Nanobody replacements against a DUF559 domain-containing protein

The target is a DUF559 domain-containing protein from Micromonosporaceae.

Target sequence: MLAGLAAAAESGLRGFRAEPIDLLVPEGRTTASARRHLPPGMPGVRVHRTRSLPQEHLQVGRPMRTSTPRSLVDAAGWARGDNEARSIIAAGCQQRIVTPQEIITVVQQLPRARRRALVVETAQYAHGGATALSEIDFVKLCRRHRLPPPDLQEPRKDASGRTRYLDAYWRAWKLHVEVDGAHHMQVRYWEADMSRQNEVWIAGDRILRFSAWQVRHRPKEVADQLRRALMTAGWVPVE

Starting nanobody, numbered sequentially rather than by an antibody scheme: EVQLVESGGGVVQPGGSLRLSCVASRIDVEFRYMAWYRQTPGNQRDWLATITARGRLIYADSVKGRFTVSRDNAKNTVYLQMNSLRPEDTALYYCRDLFQQYWGQGTLVTVSS

This is the structural model for those sequences.
Amino acid sequence: MLAGLAAAAESGLRGFRAEPIDLLVPEGRTTASARRHLPPGMPGVRVHRTRSLPQEHLQVGRPMRTSTPRSLVDAAGWARGDNEARSIIAAGCQQRIVTPQEIITVVQQLPRARRRALVVETAQYAHGGATALSEIDFVKLCRRHRLPPPDLQEPRKDASGRTRYLDAYWRAWKLHVEVDGAHHMQVRYWEADMSRQNEVWIAGDRILRFSAWQVRHRPKEVADQLRRALMTAGWVPVE
Amino acid sequence: EVQLVESGGGVVQPGGSLRLSCVASRIDVEFRYMAWYRQTPGNQRDWLATITARGRLIYADSVKGRFTVSRDNAKNTVYLQMNSLRPEDTALYYCRDLFQQYWGQGTLVTVSS
């Protein structure tokens, strides 16, 4: 079946050239059967074998391919280098064709996957949502889920050049929420983010981070985490 | 939805030339495997040429040396330059994203004296 970058491209990944075409087959299957379904005029292909191809790693439809999270994890493992692998995982999350949790779940199911730590780390810091998230959208999320209204700040670029979409703060409960768009996955930017988070923690404040994609496409999960954090900090729900 | 619109077909004498165009929407031809096909009445569509994601060019034996596939990424357009046309090249010509099931209406090429 189609796999890696080619499968991810069929599932909506943009900006990567899937050449050669990668195919994935279970161990014990012949490569001839994998090639039989290729269109005429296809250049050479690379065939990979796997010991684990559970049903949830399959995408039904045309072309038959690995699921988007599996395709990205495989593509990262097959990449020429670590920077390409990071770019693949980050792009998948930024373009909102997967969630970071879907990537992490696949990695947990593949104990021998290449670049496991890099993939998990990248997924944890990658954010979806290239579109702007308005203050109204975040306030509506809080109202819809019966959370107290936050103080909001206008997004602007931080010292590392990243654009933040939203900063929110609940003064009564010392809860910071940061909503980020695109995230630079270079080690330098990652270390700066960790140091800043440590300073918030040292000051006795709580911090949550979400991607703009999570706020937009997973609002119930975001609201559930906000609710738990506020309650842990002493907020008493009205109902 | 992906849309592919072919144009540039027409009537031409044997030995003549035409350039076909395929304008794509909702995909970036720069990163895709794009292919040209043709169909005569009562027959299946025949593959002619492919331009790969990295720009490799692959041709069917029947058109190699006479046809050239190319693309213009800024215009999101794929081209088929057809030279030394023969009456047997008379067909309805289609472009396609090689992995997709979409077919456009095609553009008709007629080679006759």

All structures and binding effects here are computed, not measured, and may be mistaken.

Q: Round 1 makes R54Q+R56T in CDR2. Binder R54 lies against target R17 and E19 and hydrogen-bonds with E19, while binder R56 only grazes target E19 and P43. What follows from replacing both arginines?

A: Predicted binding is much weaker, so the starting design remains the parent, the best design so far. No reliable pose emerges, leaving no contacts to explain the result, and neither replacement can be blamed alone.

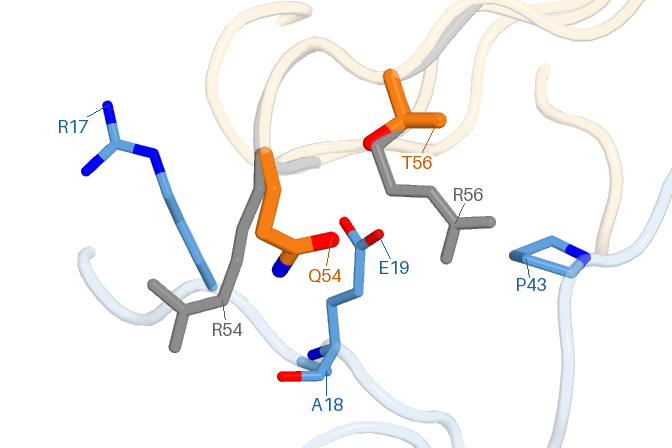
R54Q+R56T on the parent's pose, with old side chains gray, new ones orange, and target R17, A18, E19 and P43 blue. The close-ups each come from a single predicted structure, whose polar contacts are dashed; only those that persist from model to model count as bonds in the text.

Q: In CDR1, F31 rests on target loop residues G15 and R17. How does F31N fare in round 2?

A: It gives much weaker predicted binding and is dropped. The variant cannot be placed on the target with confidence. A small polar amide probably cannot replace the broad surface that the ring lays against this loop.

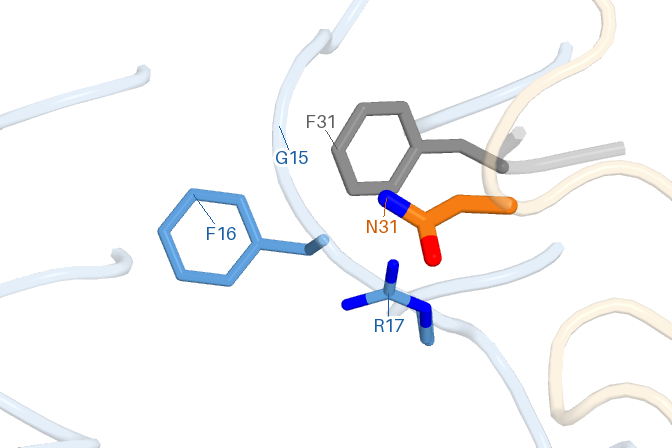
F31N on the parent's pose, beside target G15, F16 and R17.

Q: Round 3 tries Y33T+R54Q. Y33 in CDR1 hydrogen-bonds to the target's A18 backbone and touches its E19, I21 and M42, while binder R54 contacts target R17 and E19. What happens?

A: Predicted binding is much stronger, and this variant becomes the parent. Binder T33 meets target P43, and binder Q54 hydrogen-bonds to the target's R17 backbone while still touching R17 and E19. Elsewhere, binder D28 and F31 reach target R14, and binder R32 reaches target A9. The smaller side chains may let CDR1 settle closer, though neither replacement is tested alone.

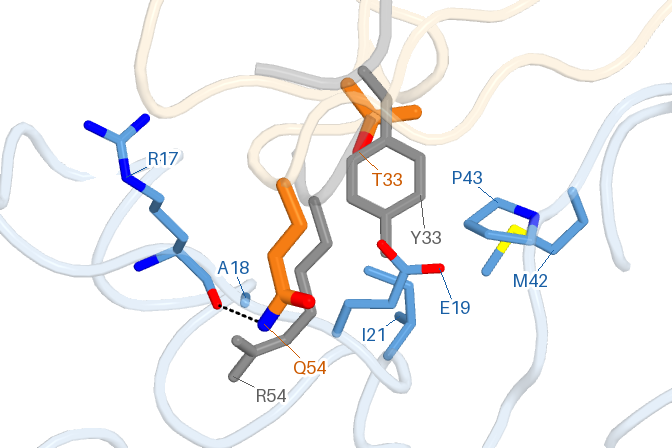
Y33T+R54Q with target R17, A18, E19, I21, M42 and P43.

Q: Q100 in CDR3 hydrogen-bonds to E10 on a target helix. What does Q100H do in round 4?

A: The parent stays, because predicted binding is much weaker. H100 holds no lasting contact. Although the binder gains contacts with target F16 and E19, its D28 loses target R14, and its E30 loses packing and a backbone hydrogen bond with target R17. The stiffer histidine may be unable to aim a hydrogen-bond donor at E10 as glutamine does.

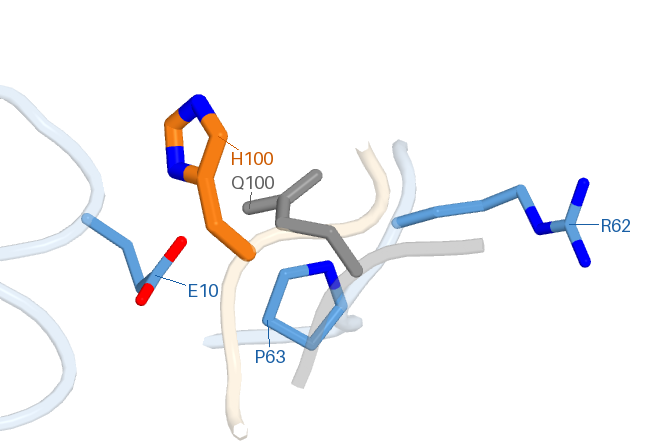
Q100H with target E10, R62 and P63.

Q: Round 5 makes R56T alone. In the current parent, this CDR2 arginine touches target E19 and P43 and forms a salt bridge with E19. How does threonine compare?

A: Predicted binding is stronger, and R56T is carried forward. T56 trades those contacts for a hydrogen bond to target E19. A short hydroxyl side chain may engage the carboxylate with less loss of flexibility than arginine. Both round 1 replacements are now in the parent, which suggests that their effect depends on the residue at binder position 33.

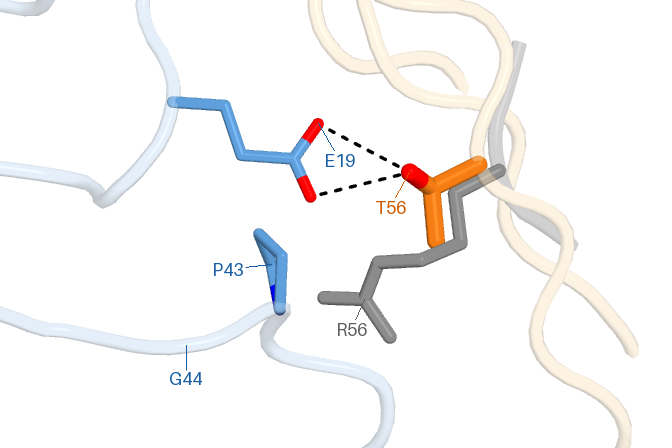
R56T with target E19, P43 and G44.

Q: F99 in CDR3 nestles among target L2, E10, I21, M42 and P63. What is the effect of F99Y in round 6?

A: Much weaker predicted binding results, and F99 stays. There is no dependable pose to inspect, but the site is mostly nonpolar, so the added hydroxyl probably lacks room or is costly to bury.

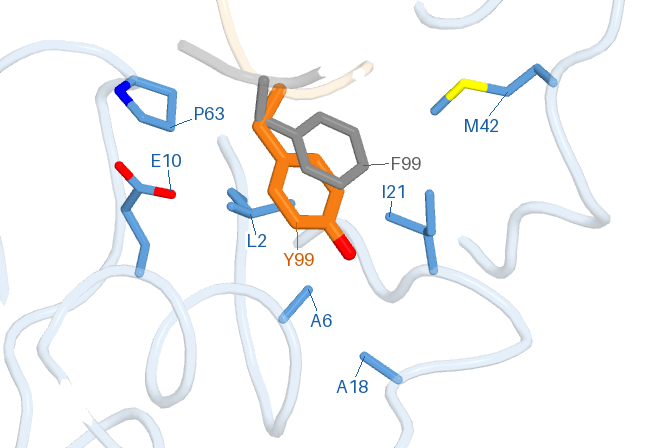
F99Y with target L2, A6, E10, A18, I21, M42 and P63.

Q: Round 7 tests Q101H in CDR3, where the glutamine leans on target R62. Which way does the prediction move?

A: Toward weaker binding, so the parent is unchanged. H101 still touches R62, but binder E30 loses its backbone hydrogen bond to target R17, and binder R71 no longer sits near that like charge. These mixed, indirect changes do not clearly explain the result.

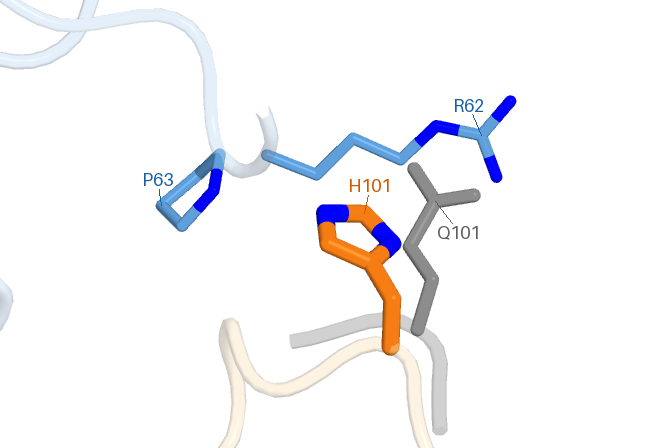
Q101H with target R62 and P63.

Q: L98 in CDR3 touches only target M42. What comes of L98F in round 8?

A: With phenylalanine, predicted binding is stronger, and the replacement joins the parent. F98 covers target P39, P40, G41 and M42, and binder T33 regains contact with target P43. The broad ring likely suits this proline-rich loop, since aromatic faces stack well against prolines and the exposed backbone at glycine.

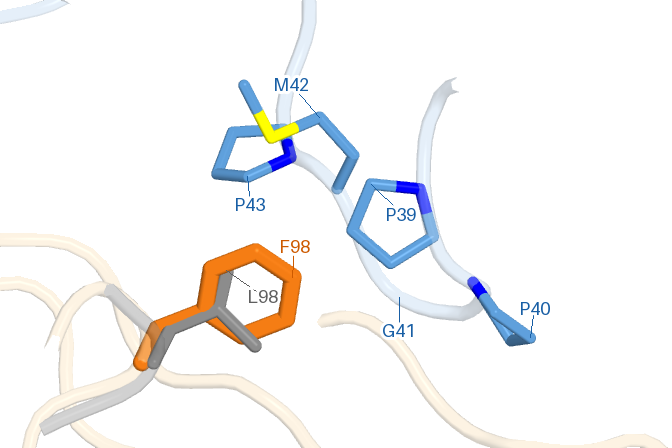
L98F with target P39, P40, G41, M42 and P43.

Q: Round 9 combines T52Y+D97S. T52 in CDR2 hydrogen-bonds to target E19 and touches E19 and P43, while D97 in CDR3 sits near the similarly negative target E10. How does the pair do?

A: Predicted binding is far weaker, and neither replacement is kept. No trustworthy pose is found. Tyrosine may be too bulky for the threonine's place, but its effect cannot be separated from that of D97S.

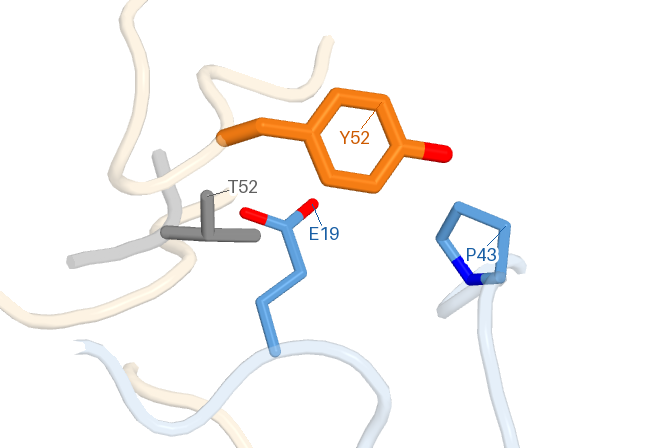
T52Y with target E19 and P43.

Q: In round 10, D97F puts an uncharged ring in place of the binder aspartate near target E10. What is the result?

A: The variant is set aside, with much weaker predicted binding. F97 only brushes E10, and the binder shifts. It gains contacts with target G15, F16 and E19, but its E30 loses the salt bridge, backbone hydrogen bond and packing with target R17. The aspartate may support the binder's shape in a way that outweighs any repulsion.

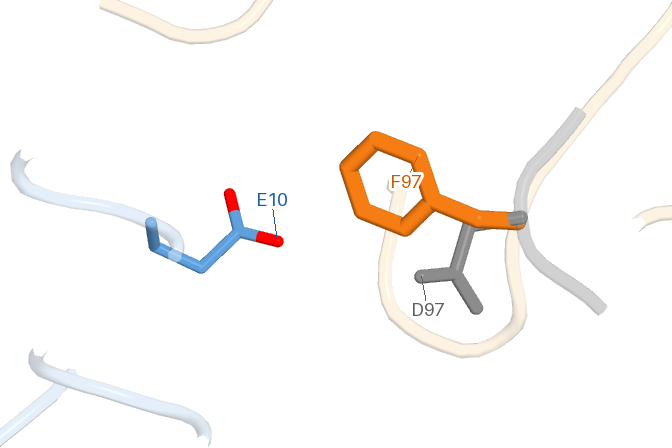
D97F near target E10, with the parent laid onto the new pose.

Q: Round 11 tries D97T, a small polar replacement for the same aspartate near target E10. How does it fare?

A: Again predicted binding is much weaker, and D97 remains. T97 has no stable target contact. Binder F98 picks up target P43, but binder E30 and F31 lose contacts with target R17 and R14, respectively. Since both a small and a large replacement disturb CDR1, the likelier cause is loss of the aspartate itself.

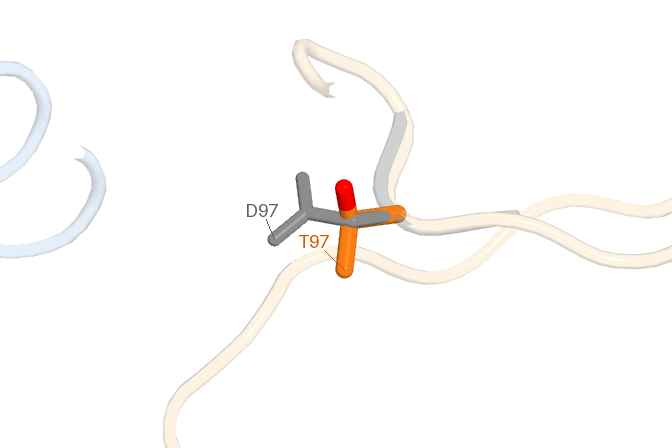
D97T with the parent laid onto the new pose and no target residue close enough to draw.

Q: Round 12 makes T33N+F98R. Binder T33 touches target P43, and binder F98 spans target P39 through M42. What happens to predicted binding?

A: It becomes much weaker, and the pair is discarded. No convincing pose is available. An amide and a charged side chain plausibly match this nonpolar loop poorly, though either could be responsible.

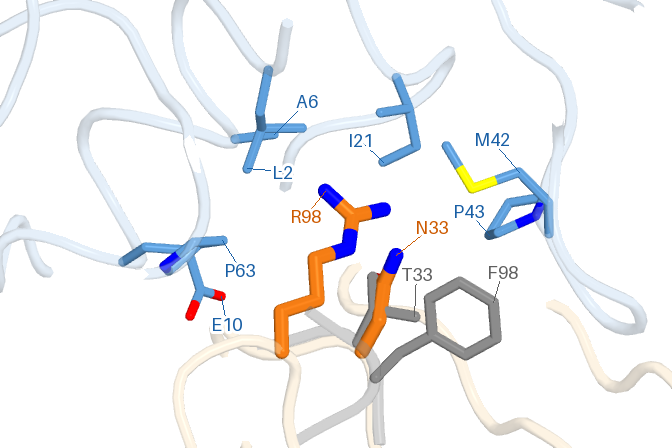
T33N+F98R on the parent's pose, with target L2, A6, E10, I21, M42, P43 and P63.

Q: D28 in CDR1 lies against target R14 and forms a salt bridge with it, and I58 in CDR2 rests on target P43. What does D28Y+I58R bring in round 13?

A: Weaker predicted binding, so the parent stands. Binder Y28 touches R14 without the salt bridge, while binder R58 contacts target M42 and hydrogen-bonds to its backbone. Binder E30 and A53 lose their backbone hydrogen bonds to target R17. The losses may outweigh the new bond, but each replacement's share is unknown.

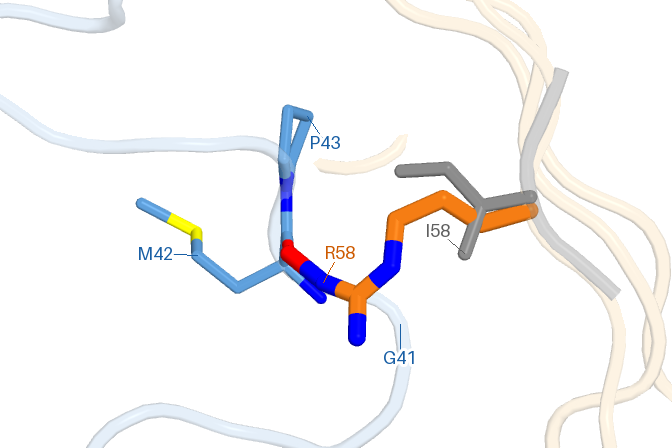
I58R with target G41, M42 and P43.

Q: Round 14 tests T33L in CDR1, where the threonine meets target P43. How does leucine compare?

A: Predicted binding is much weaker, and T33 is retained. L33 reaches target I21 instead, binder F99 loses its own contact with I21, and binder E30 and A53 lose backbone hydrogen bonds to target R17. Leucine may crowd F99, consistent with this position preferring a small residue.

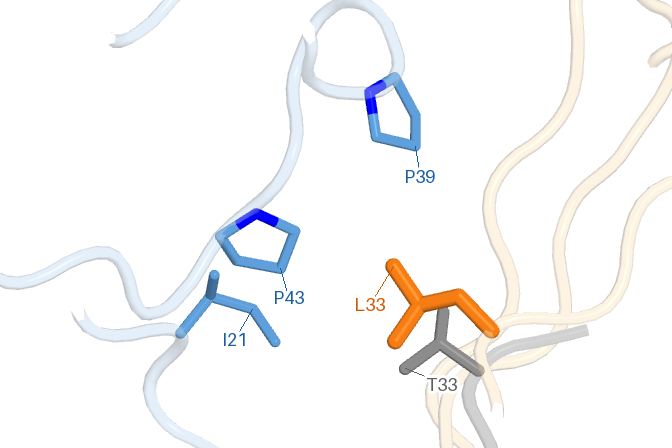
T33L with target I21, P39 and P43.

Q: T50 in CDR2 hydrogen-bonds to the backbone of target G41. What does T50V do in round 15?

A: It leaves predicted binding much weaker and is not adopted. The variant finds no well-defined pose. Valine has nearly threonine's shape but no hydroxyl, which points to the hydrogen bond as the likely loss.

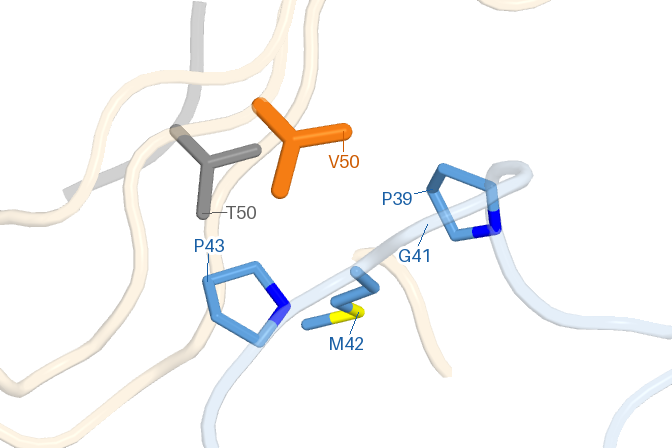
T50V with target P39, G41, M42 and P43.

Q: Round 16 makes T50I, placing a larger nonpolar side chain where the threonine bonds to target G41. What follows?

A: Here too predicted binding is much weaker, so T50 stays. I50 makes no consistent contact and the binder moves, its T33 leaving target P43, its framework W47 leaving target P40, and its E30 losing a backbone hydrogen bond to target R17. The missing hydroxyl would account for both replacements at this position.

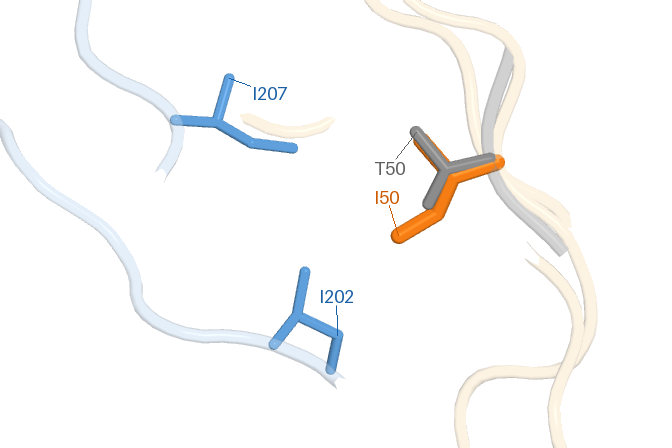
T50I with target I202 and I207, with the parent laid onto the new pose.

Q: Round 17 pairs A53L+F99Y. A53 in CDR2 touches target R17 and hydrogen-bonds to it through its own backbone, while binder F99 sits among target L2, E10, I21, M42 and P63. What is the outcome?

A: Predicted binding is far weaker, and the parent is kept. The pose is too uncertain to interpret. F99Y had a similar effect alone in round 6 and may suffice here, so the effect of A53L remains unknown.

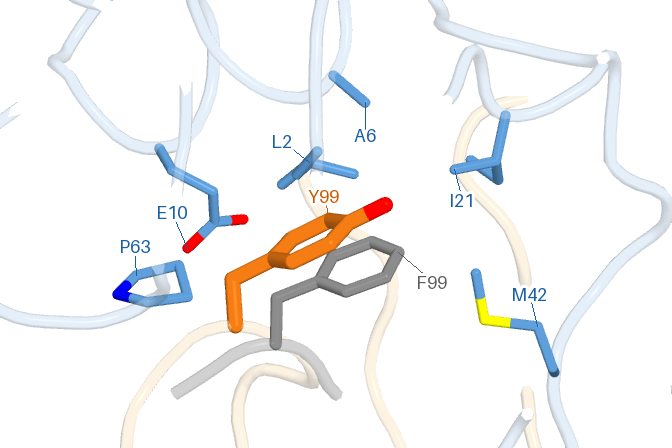
F99Y on the parent's pose, with target L2, A6, E10, I21, M42 and P63.

The best design overall comes from round 8 and carries Y33T+R54Q+R56T+L98F. Its predicted binding is much stronger than the starting design's, and its interface is modelled with confidence.

Final sequence: EVQLVESGGGVVQPGGSLRLSCVASRIDVEFRTMAWYRQTPGNQRDWLATITAQGTLIYADSVKGRFTVSRDNAKNTVYLQMNSLRPEDTALYYCRDFFQQYWGQGTLVTVSS

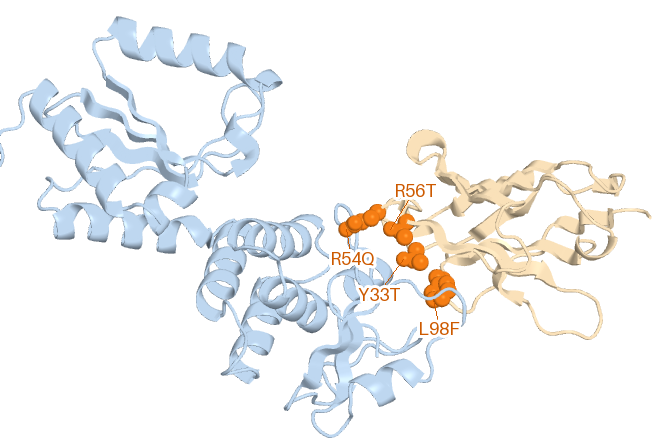
The final complex, with the target pale blue, the binder pale orange and the side chains of Y33T+R54Q+R56T+L98F as orange spheres.

Against this target, the predictions favor two phenylalanines in CDR3: F98 across the target's P39 to M42 stretch, and F99 in the largely nonpolar site around target L2, I21 and M42. Nearby, they favor a small binder T33 against target P43 and the hydroxyl of binder T50 at target G41.

Along the target's R14 to E19 loop, the favored design uses salt bridges from binder D28 and E30, the ring of F31, and hydrogen bonds from the neutral polar T52, Q54 and T56. Binder R32 and Q100 engage target E10, and binder D97 is preferred despite sharing that residue's charge.

The predictions argue against adding a hydroxyl at binder position 99 or removing one at 50, and against asparagine at 31, leucine at 33, or histidine at 100 or 101. Many variants with weaker predicted binding also lose the backbone hydrogen bond from binder E30 to target R17, so that contact is worth checking even when a replacement lies in another loop.